Reshaping a nanobody against a 3-hydroxyacyl-CoA dehydrogenase domain

The target, from a 3-hydroxyacyl-CoA dehydrogenase NAD-binding domain-containing protein of Hyphomicrobiales: MFKTIGIIGAGQMGCGIAQVSASAGYKVHIYDLTQDRIERGLATINGNLARHVTSGKMTDEERSSTLSLISGSADINDLASSDLVIEAATEDESVKRKIYATVCPVLKPEAIIAT

The starting nanobody, numbered sequentially along the chain: QVQLQESGGGLVQPGGSLRLSCSASGSTFGINLMGWYRQALGKQRELVANIFTSGIANYIDSVKGRFTISRDNAKNMVYLQMNSLKPEDTAVYFCNALRMPRRPSDPGADYWGQGTQVTVSS

Folding the sequences together gives this model.
């Protein structure tokens, strides 16, 4: 039973997952290494949702509600409340291992990590 | 709480220009996105343009090339420069500001101004 989804990576894949998850009603937190990456990711999600509203696929109320469910920061401790964490940052196995080593200690014991 | 105050509306001839301003005051920390919506008589409110703190902006197709949104983050101001105005641009224009949560536990919120009338008529 998931209430909060953590996403590692504010790139195209991470933003897409965040958008779909928040549209489905989950709280979503995006983590990346810098606030600049977070802000660019949030701006990407905003642009995508605005296009959905213009095309009639989404109401403005739905856009606002979706955005209100999405948070992002460069503070790894903000992943601590996640029930599910999805890694969407890299295909590089050595980088993945470093990410897991950094993230796992802050997660609650029952959290699930997927890639 | 956040208060938004619009200014710059008015009556203008087709082809004319107006510049809307919106100031945000109060607890503005975390305001990520500011923008302009408009509501013509008998229509739903629609997005016109918005701009993120990074400067990335989005426009609806009907205003691209004619309208320019900008912001001054230090002054908590957002502006909409409206050129080549057409009668179909006639509407009440509302400033909007969105605070996305910083942490999962933080509430998000959006805020609206009271609106400013723009009328394009010969």
């Amino acid at each position: 039973m998931f209430k909060t989804i953590g996403i590692i990576g504010a790139g195209q894949m991470g933003c897409g997952i965040a958008q779909v998850s928040a549209s489905a009603g989950y709280k979503v937190h995006i983590y990346d290494l810098t606030q600049d990456r977070i802000e660019r990711g949030l701006a990407t999600i905003n642009g995508n949702l605005a296009r959905h509203v213009t095309s009639g696929k989404m109401t403005d109320e739905e856009r606002s509600s979706t955005l209100s469910l999405i948070s992002g920061s460069a503070d790894i401790n903000d992943l601590a409340s996640s029930d599910l964490v999805i890694e969407a940052a890299t295909e590089d196995e050595s980088v993945k291992r470093k990410i897991y080593a950094t993230v796992c200690p802050v997660l609650k014991p029952e959290a699930i990590i997927a890639t | 709480q956040v208060q938004l105050q619009e200014s710059g509306g008015g009556l203008v001839q087709p082809g004319g220009s107006l510049r809307l301003s919106c100031s945000a005051s109060g607890s503005t920390f975390g305001i990520n996105l500011m923008g302009w919506y408009r509501q013509a008589l008998g229509k739903q409110r629609e997005l016109v343009a918005n701009i993120f703190t990074s400067g990335i902006a989005n426009y609806i197709d009907s205003v691209k090339g004619r309208f320019t949104i900008s912001r001054d983050n230090a002054k908590n101001m957002v502006y909409l420069q409206m050129n080549s105005l057409k009668p179909e641009d006639t509407a009440v224009y509302f400033c909007n500001a969105l605070r996305m949560p910083r942490r999962p536990s933080d509430p998000g919120a959006d805020y609206w101004g009271q609106g400013t009338q723009v009328t394009v008529s010969s």

Every structure and outcome here is a computed prediction, and none has been confirmed by experiment.

The first variant is P101→S/D110→S, both in the binder's CDR3. P101 rests against the target's S68 and I70, and D110 hydrogen-bonds to its S64. With these changes, the target is predicted to find the binder a looser partner. S101 lies against target S71 and makes a backbone hydrogen bond with G72, while S110 finds no lasting partner. Either the lost ring or the lost acid could be responsible.

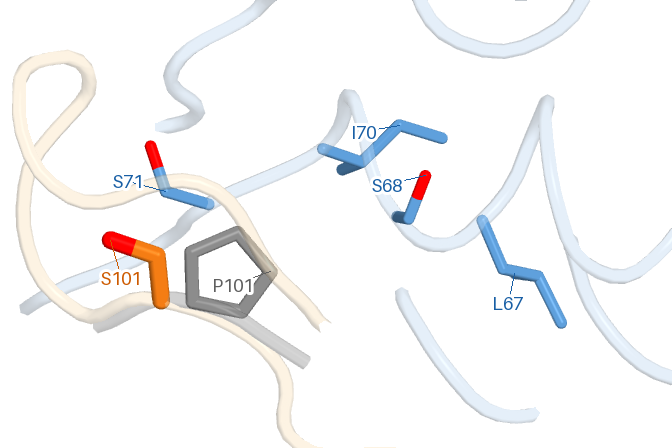
P101→S near target L67, S68, I70 and S71, with the old side chain gray, the new one orange and the target blue. Here and below, any dashes link polar atoms that lie close in one sampled model; some don't hold up in repeat predictions, and the text doesn't count them.

The starting design, still the current lead, now receives P101→S alone, replacing the ring that meets target S68 and I70. This variant is predicted to bind more weakly. The backbone bond to G72 appears again and binder D110 pairs with target R63, but the binder shifts and loses contacts with target N46, L67 and D78. Proline's rigidity probably helps hold CDR3 in register.

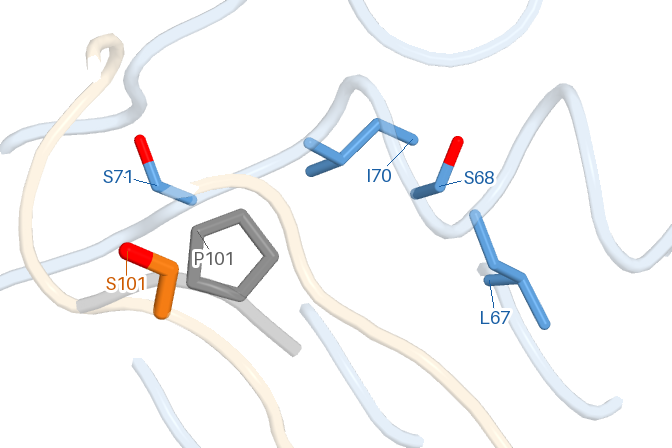
P101→S beside target L67, S68, I70 and S71.

In N50→P/R102→Y, the CDR2 asparagine hydrogen-bonds to target N46, while the CDR3 arginine only grazes target H29 and S71 to S73. Against the current lead, the pair is predicted to make a far poorer binder. No reliable docked arrangement emerges. Proline may distort the strand leading into CDR2, but the tyrosine could also be at fault.

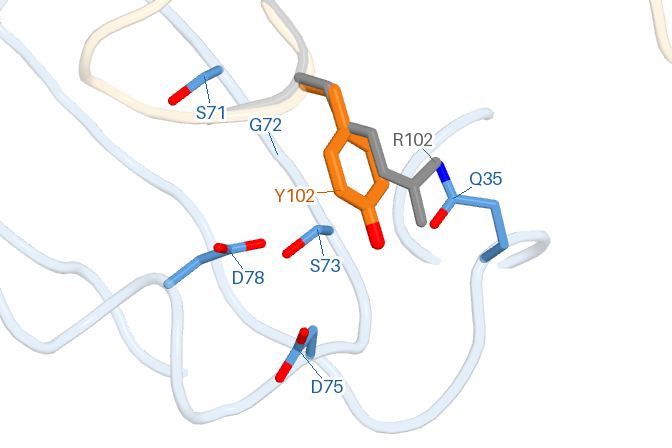
R102→Y with target Q35, S71, G72, S73, D75 and D78.

Next comes N58→W/A109→L. N58 in CDR2 skims target N46, G47 and R51, and A109 in CDR3 has no steady contact. The model estimates that binding is essentially unchanged. W58 lies against G47 and A50 of the target helix and L109 stays free, so the added hydrophobic bulk seems to buy little. The current lead stays.

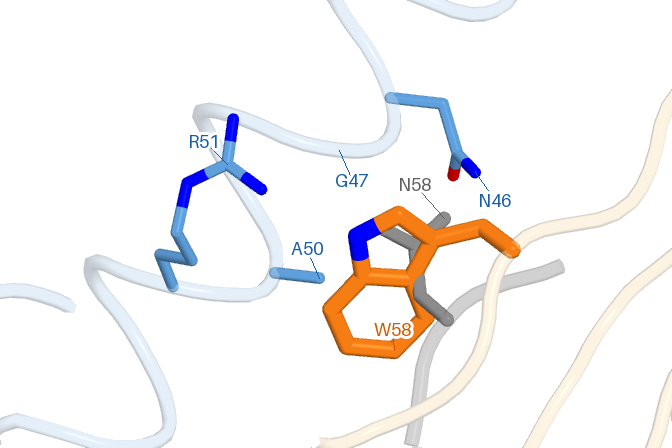
N58→W beside target N46, G47, A50 and R51.

R102→D reverses the charge of the CDR3 residue that brushes target H29 and S71 to S73. With this change, the target is expected to be a much looser partner, and the binder cannot be placed with confidence. The arginine's faint contacts do not explain so large an effect.

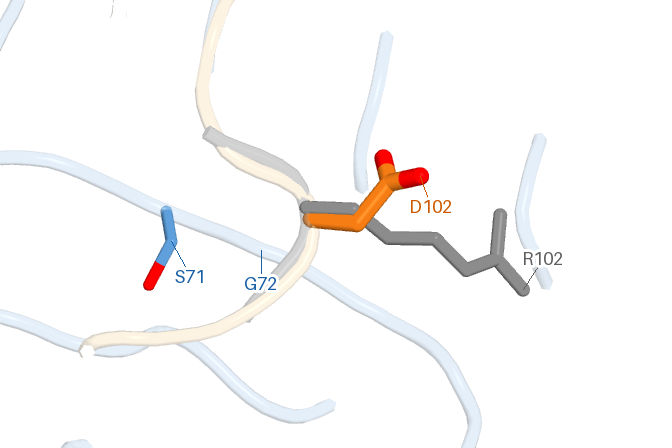
R102→D near target S71 and G72.

S54→N/R103→Y/P104→A alters a CDR2 serine that hardly reaches target A43, along with two CDR3 residues: R103 leans on target D78, and P104 on T4 and H29. Set beside the current lead, the variant is predicted to bind far more weakly. It has no dependable docking position. Losing both a positive charge near D78 and a loop-stiffening proline is a plausible cause, though the changes cannot be separated.

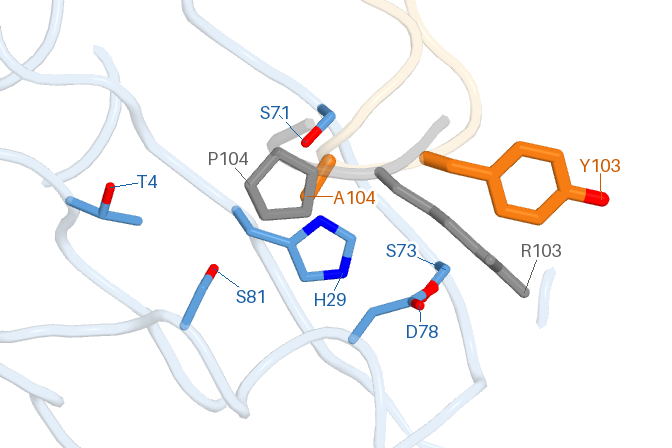
P104→A and R103→Y with target T4, H29, S71, S73, D78 and S81.

P107→D/D110→E stays within CDR3, where P107 has no steady contact and D110 hydrogen-bonds to target S64. The pair is predicted to make a better binder, and becomes the current lead. E110 keeps the S64 bond and adds a salt bridge to target R63, while D107 has no lasting partner. Binder P101 gains the backbone bond to target G72, though contacts with T4, L67 and S68 loosen. Glutamate's extra reach probably suits the neighboring R63 and S64, but neither change is tested alone.

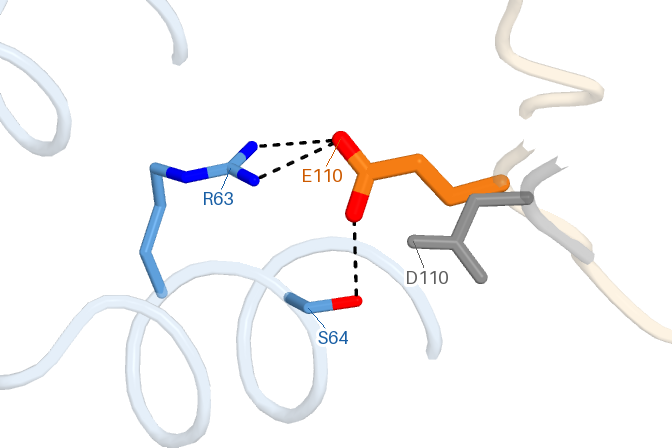
D110→E beside target R63 and S64.

On this background comes N50→G/L98→F/R102→D. Binder N50 hydrogen-bonds to target N46, L98 in CDR3 just brushes N46 and L67, and R102 skims the region around S71. The model estimates stronger binding, and all three changes are carried forward. G50 gives up its bond and D102 remains peripheral, but F98 settles against target L67 and S68. The framework also engages, with Y37 against target R63 and Q44 reaching V53 and the M58 backbone. The aromatic ring may fill space that leucine left open, although the credit belongs to the set. R102→D, so costly alone in the starting design, evidently depends on context.

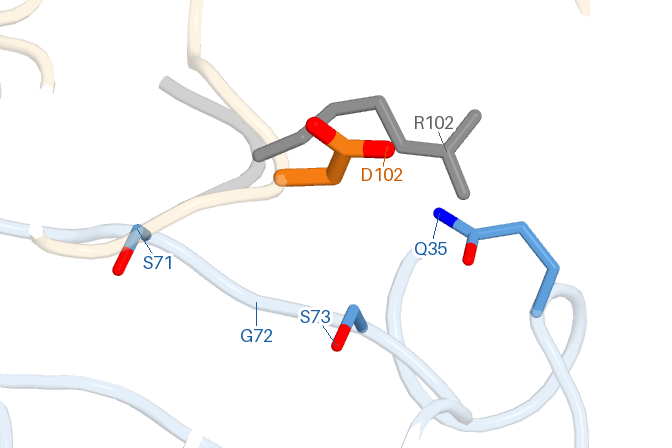
R102→D with target Q35, S71, G72 and S73.

N58→S/P104→Q/E110→L replaces three engaged binder residues. N58 now hydrogen-bonds to target N46 and the A43 backbone, P104 touches H29 and bonds to K27 through its backbone, and E110 holds R63 and S64. The target is predicted to find this a far looser partner, with no trustworthy complex. Leucine cannot make a salt bridge, which likely matters, but the other changes may contribute.

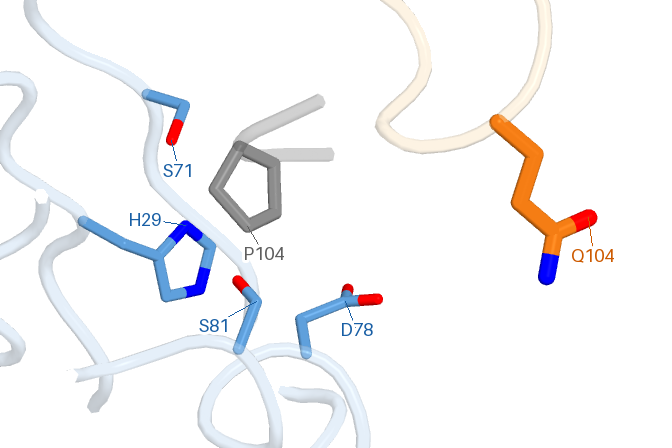
P104→Q, with the variant laid onto the earlier design's pose, near target H29, S71, D78 and S81.

D102→G/D106→Y removes two CDR3 acids, the first grazing the target around S71 and D78, the second grazing K27. Compared with the current lead, the variant is expected to bind more weakly. Neither new residue holds a contact. Binder P101 and R103 pick up some packing, but hydrogen bonds to target K27, M58 and G72 disappear. A more flexible loop may keep its backbone less well aligned.

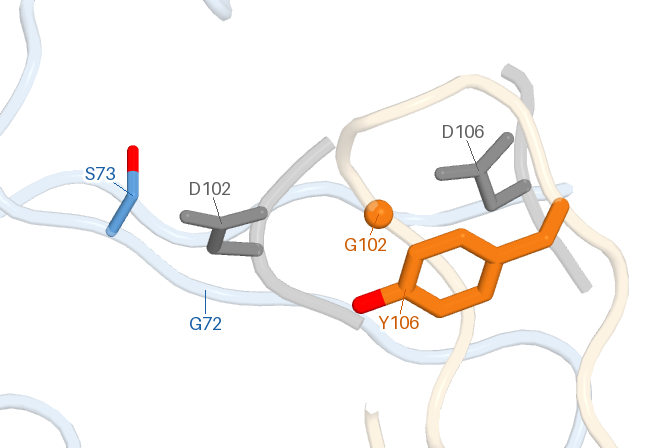
D102→G and D106→Y with target G72 and S73.

L33→P/F52→L/P104→F spans all three CDRs. L33 only skims target N46, F52 covers E39, L42 and A43, and P104 meets K27 and H29. The result is predicted to be a much poorer binder than the current lead. P33 touches N46, L52 keeps L42 and A43, and F104 spreads widely over the target, including T4, H29 and S81. Meanwhile the framework loses contacts with target V53, M58 and R63. Broader contact at one edge may come at the expense of the other.

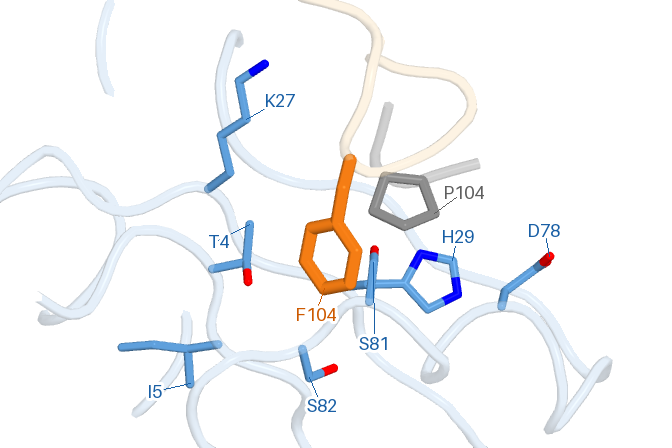
P104→F among target T4, I5, K27, H29, D78, S81 and S82.

In L33→Q/D107→T, the CDR1 leucine lightly touches target N46, and D107 in the current lead forms a salt bridge with target K27. The model estimates a large drop in binding. Neither replacement keeps a steady contact, the binder shifts, and its Q44 lets go of target V53, M58 and D60. The missing charge pair and the loss of leucine could both contribute.

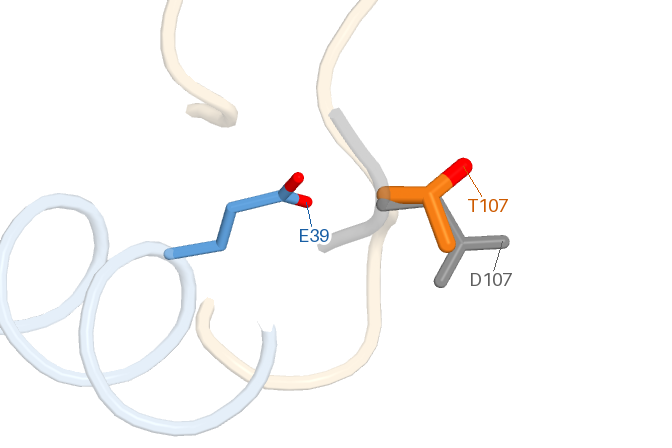
D107→T, with the old binder laid onto the new pose and target E39 drawn.

F52→I changes the CDR2 ring lying across target E39, L42 and A43. With isoleucine here, the target is predicted to find the binder a tighter partner, and this becomes the current lead. I52 sits against target E39 and R40. In CDR1, N32 gains a hydrogen bond to E39 and L33 reaches L42, while binder E46, S54 and I56 give up some contacts. The compact, branched side chain probably lets CDR1 come closer to the helix.

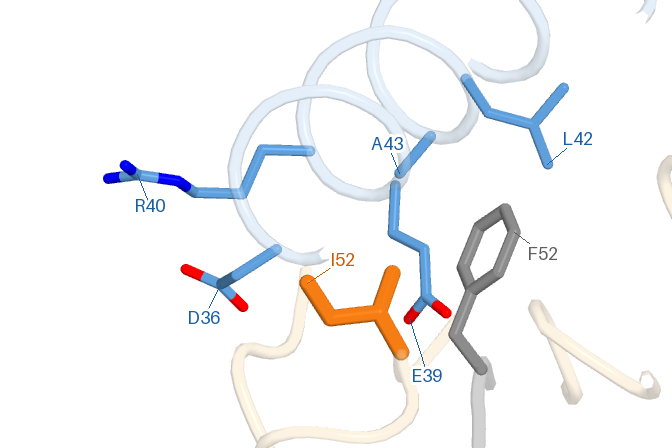
F52→I beside target D36, E39, R40, L42 and A43.

L33→A trims the binder leucine, which now nestles against target L42, A43 and N46. This variant is predicted to bind far more weakly than the current lead. A33 keeps only N46, and although binder I52 picks up A43, the hydrogen bonds from N32 to target E39 and from Y37 to target N46 vanish. Leucine appears to fill a space whose fit also positions its neighbors.

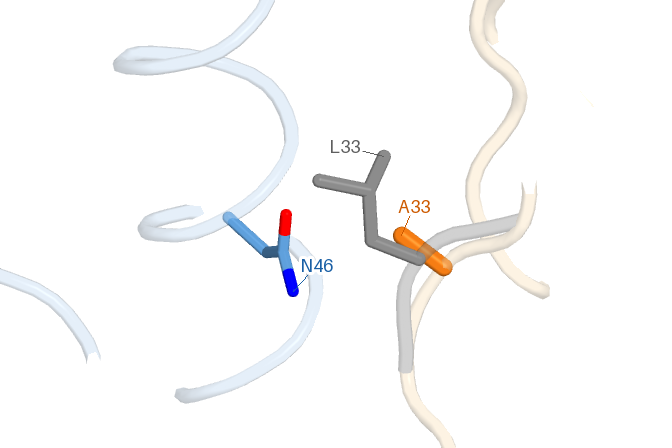
L33→A near target N46, with the old binder laid onto the new pose.

L33→S/F98→H/R103→S replaces binder L33 and F98, which share target L42 and extend to N46 and L67 respectively, plus R103, which grazes S71 and D78. Against the current lead, a far poorer binder is expected. No convincing complex forms, plausibly because more polar side chains suit the target's two leucines badly.

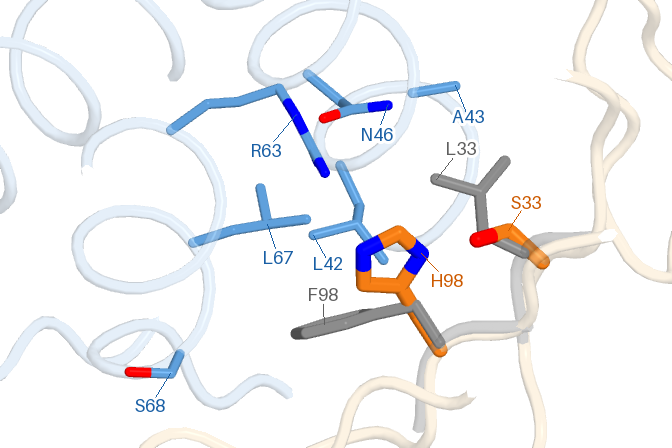
F98→H and L33→S, with the variant laid onto the earlier design's pose, near target L42, A43, N46, R63, L67 and S68.

In N32→A/L33→F/S54→M, binder N32 hydrogen-bonds to target E39, L33 sits against L42, A43 and N46, and S54 bonds to D36. The model estimates sharply diminished binding and cannot settle on a placement. Both polar groups facing these acids are gone, and phenylalanine may be too bulky for the leucine's site.

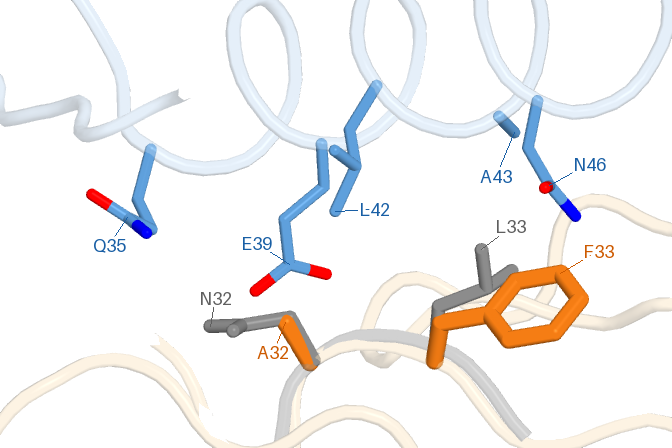
L33→F and N32→A, with the variant laid onto the earlier design's pose, near target Q35, E39, L42, A43 and N46.

N58→Q lengthens a CDR2 residue that now scarcely meets target A43. The target is predicted to hold this binder about as well as the current lead, which stays. Q58 touches A43 and hydrogen-bonds to its backbone, but an exposed bond like this may do little more than replace one to water.

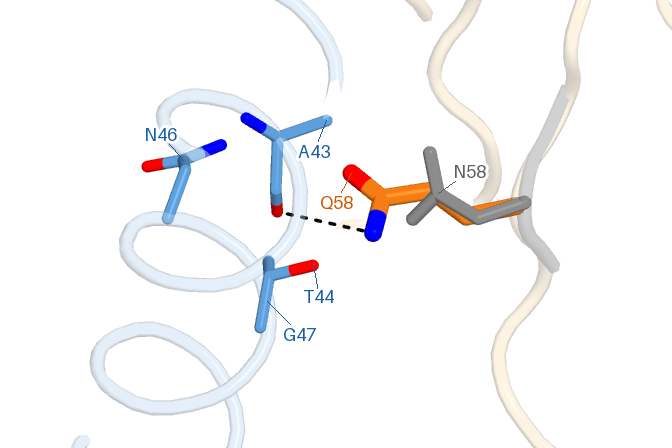
N58→Q beside target A43, T44, N46 and G47.

L33→V/T53→G/S105→G shortens three binder side chains. L33 meets target L42, A43 and N46, T53 bonds to E39 through both backbone and side chain, and S105 brushes K27. The variant is predicted to bind far more weakly. V33 retains only L42, G53 hardly reaches E39, and binder S54 loses its bond to D36. G105 takes over the backbone bond to K27 from P104. The thinner hold on the helix is the likely cost.

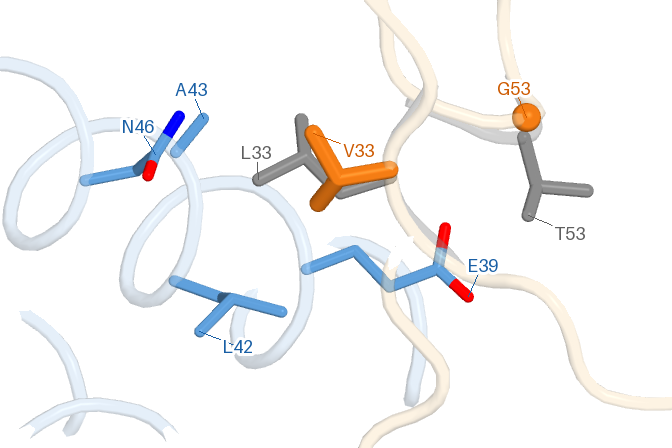
L33→V and T53→G with target E39, L42, A43 and N46.

I52→S/F98→G removes the binder side chains lying against target E39 and R40 and against L42, L67 and S68. Relative to the current lead, this is predicted to leave a much poorer binder. S52 just grazes E39, G98 holds nothing, and the binder shifts, pulling N32 off E39 and L33 off L42. These hydrophobic residues probably brace the surrounding contacts.

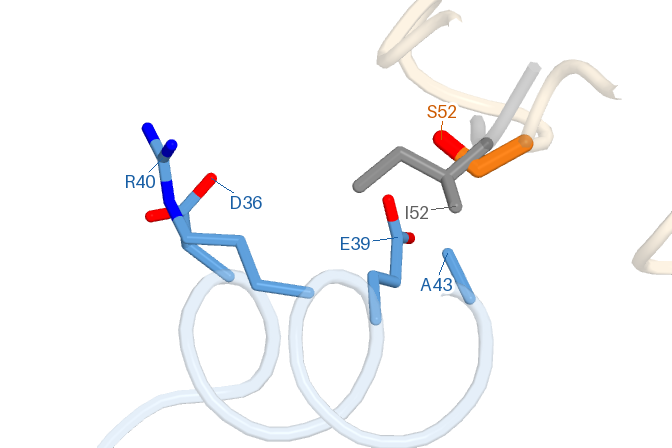
I52→S beside target D36, E39, R40 and A43.

The best design carries N50→G/F52→I/L98→F/R102→D/P107→D/D110→E. It has a confidently modelled interface and is predicted to bind far better than the starting nanobody.

Its sequence: QVQLQESGGGLVQPGGSLRLSCSASGSTFGINLMGWYRQALGKQRELVAGIITSGIANYIDSVKGRFTISRDNAKNMVYLQMNSLKPEDTAVYFCNAFRMPDRPSDDGAEYWGQGTQVTVSS

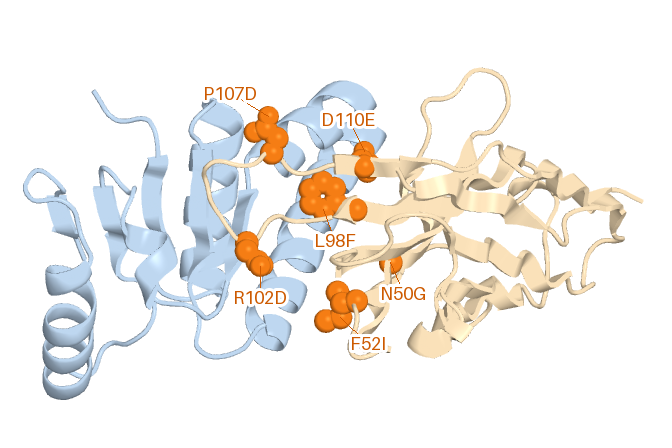
The whole final complex, with the target pale blue, the binder pale orange and the side chains that differ from the start as orange spheres.

The predictions favor a fitted hydrophobic center, with binder L33, F98 and M100 gathered around target L42, and F98 extending to L67. Leucine at 33 has the clearest support, since alanine alone is very costly. At 52, isoleucine is preferred to phenylalanine. Around this center, the favored design offers small hydrogen-bonding side chains at 32, 53 and 54 to target E39 and D36, and acids at 107 and 110 to target K27 and R63. Prolines at 101 and 104 accompany backbone bonds to target G72 and K27, while framework Y37, Q44 and R45 hold the target from V53 to R63. Many of these preferences are inferred from combined changes.

The predictions argue against shrinking the central side chains or making them polar, stripping the partners of the target's charges, and replacing the prolines at 101 and 104. Extra contact at binder position 58 brings no evident gain, and a charge change at 102 needs judging together with the rest of the design.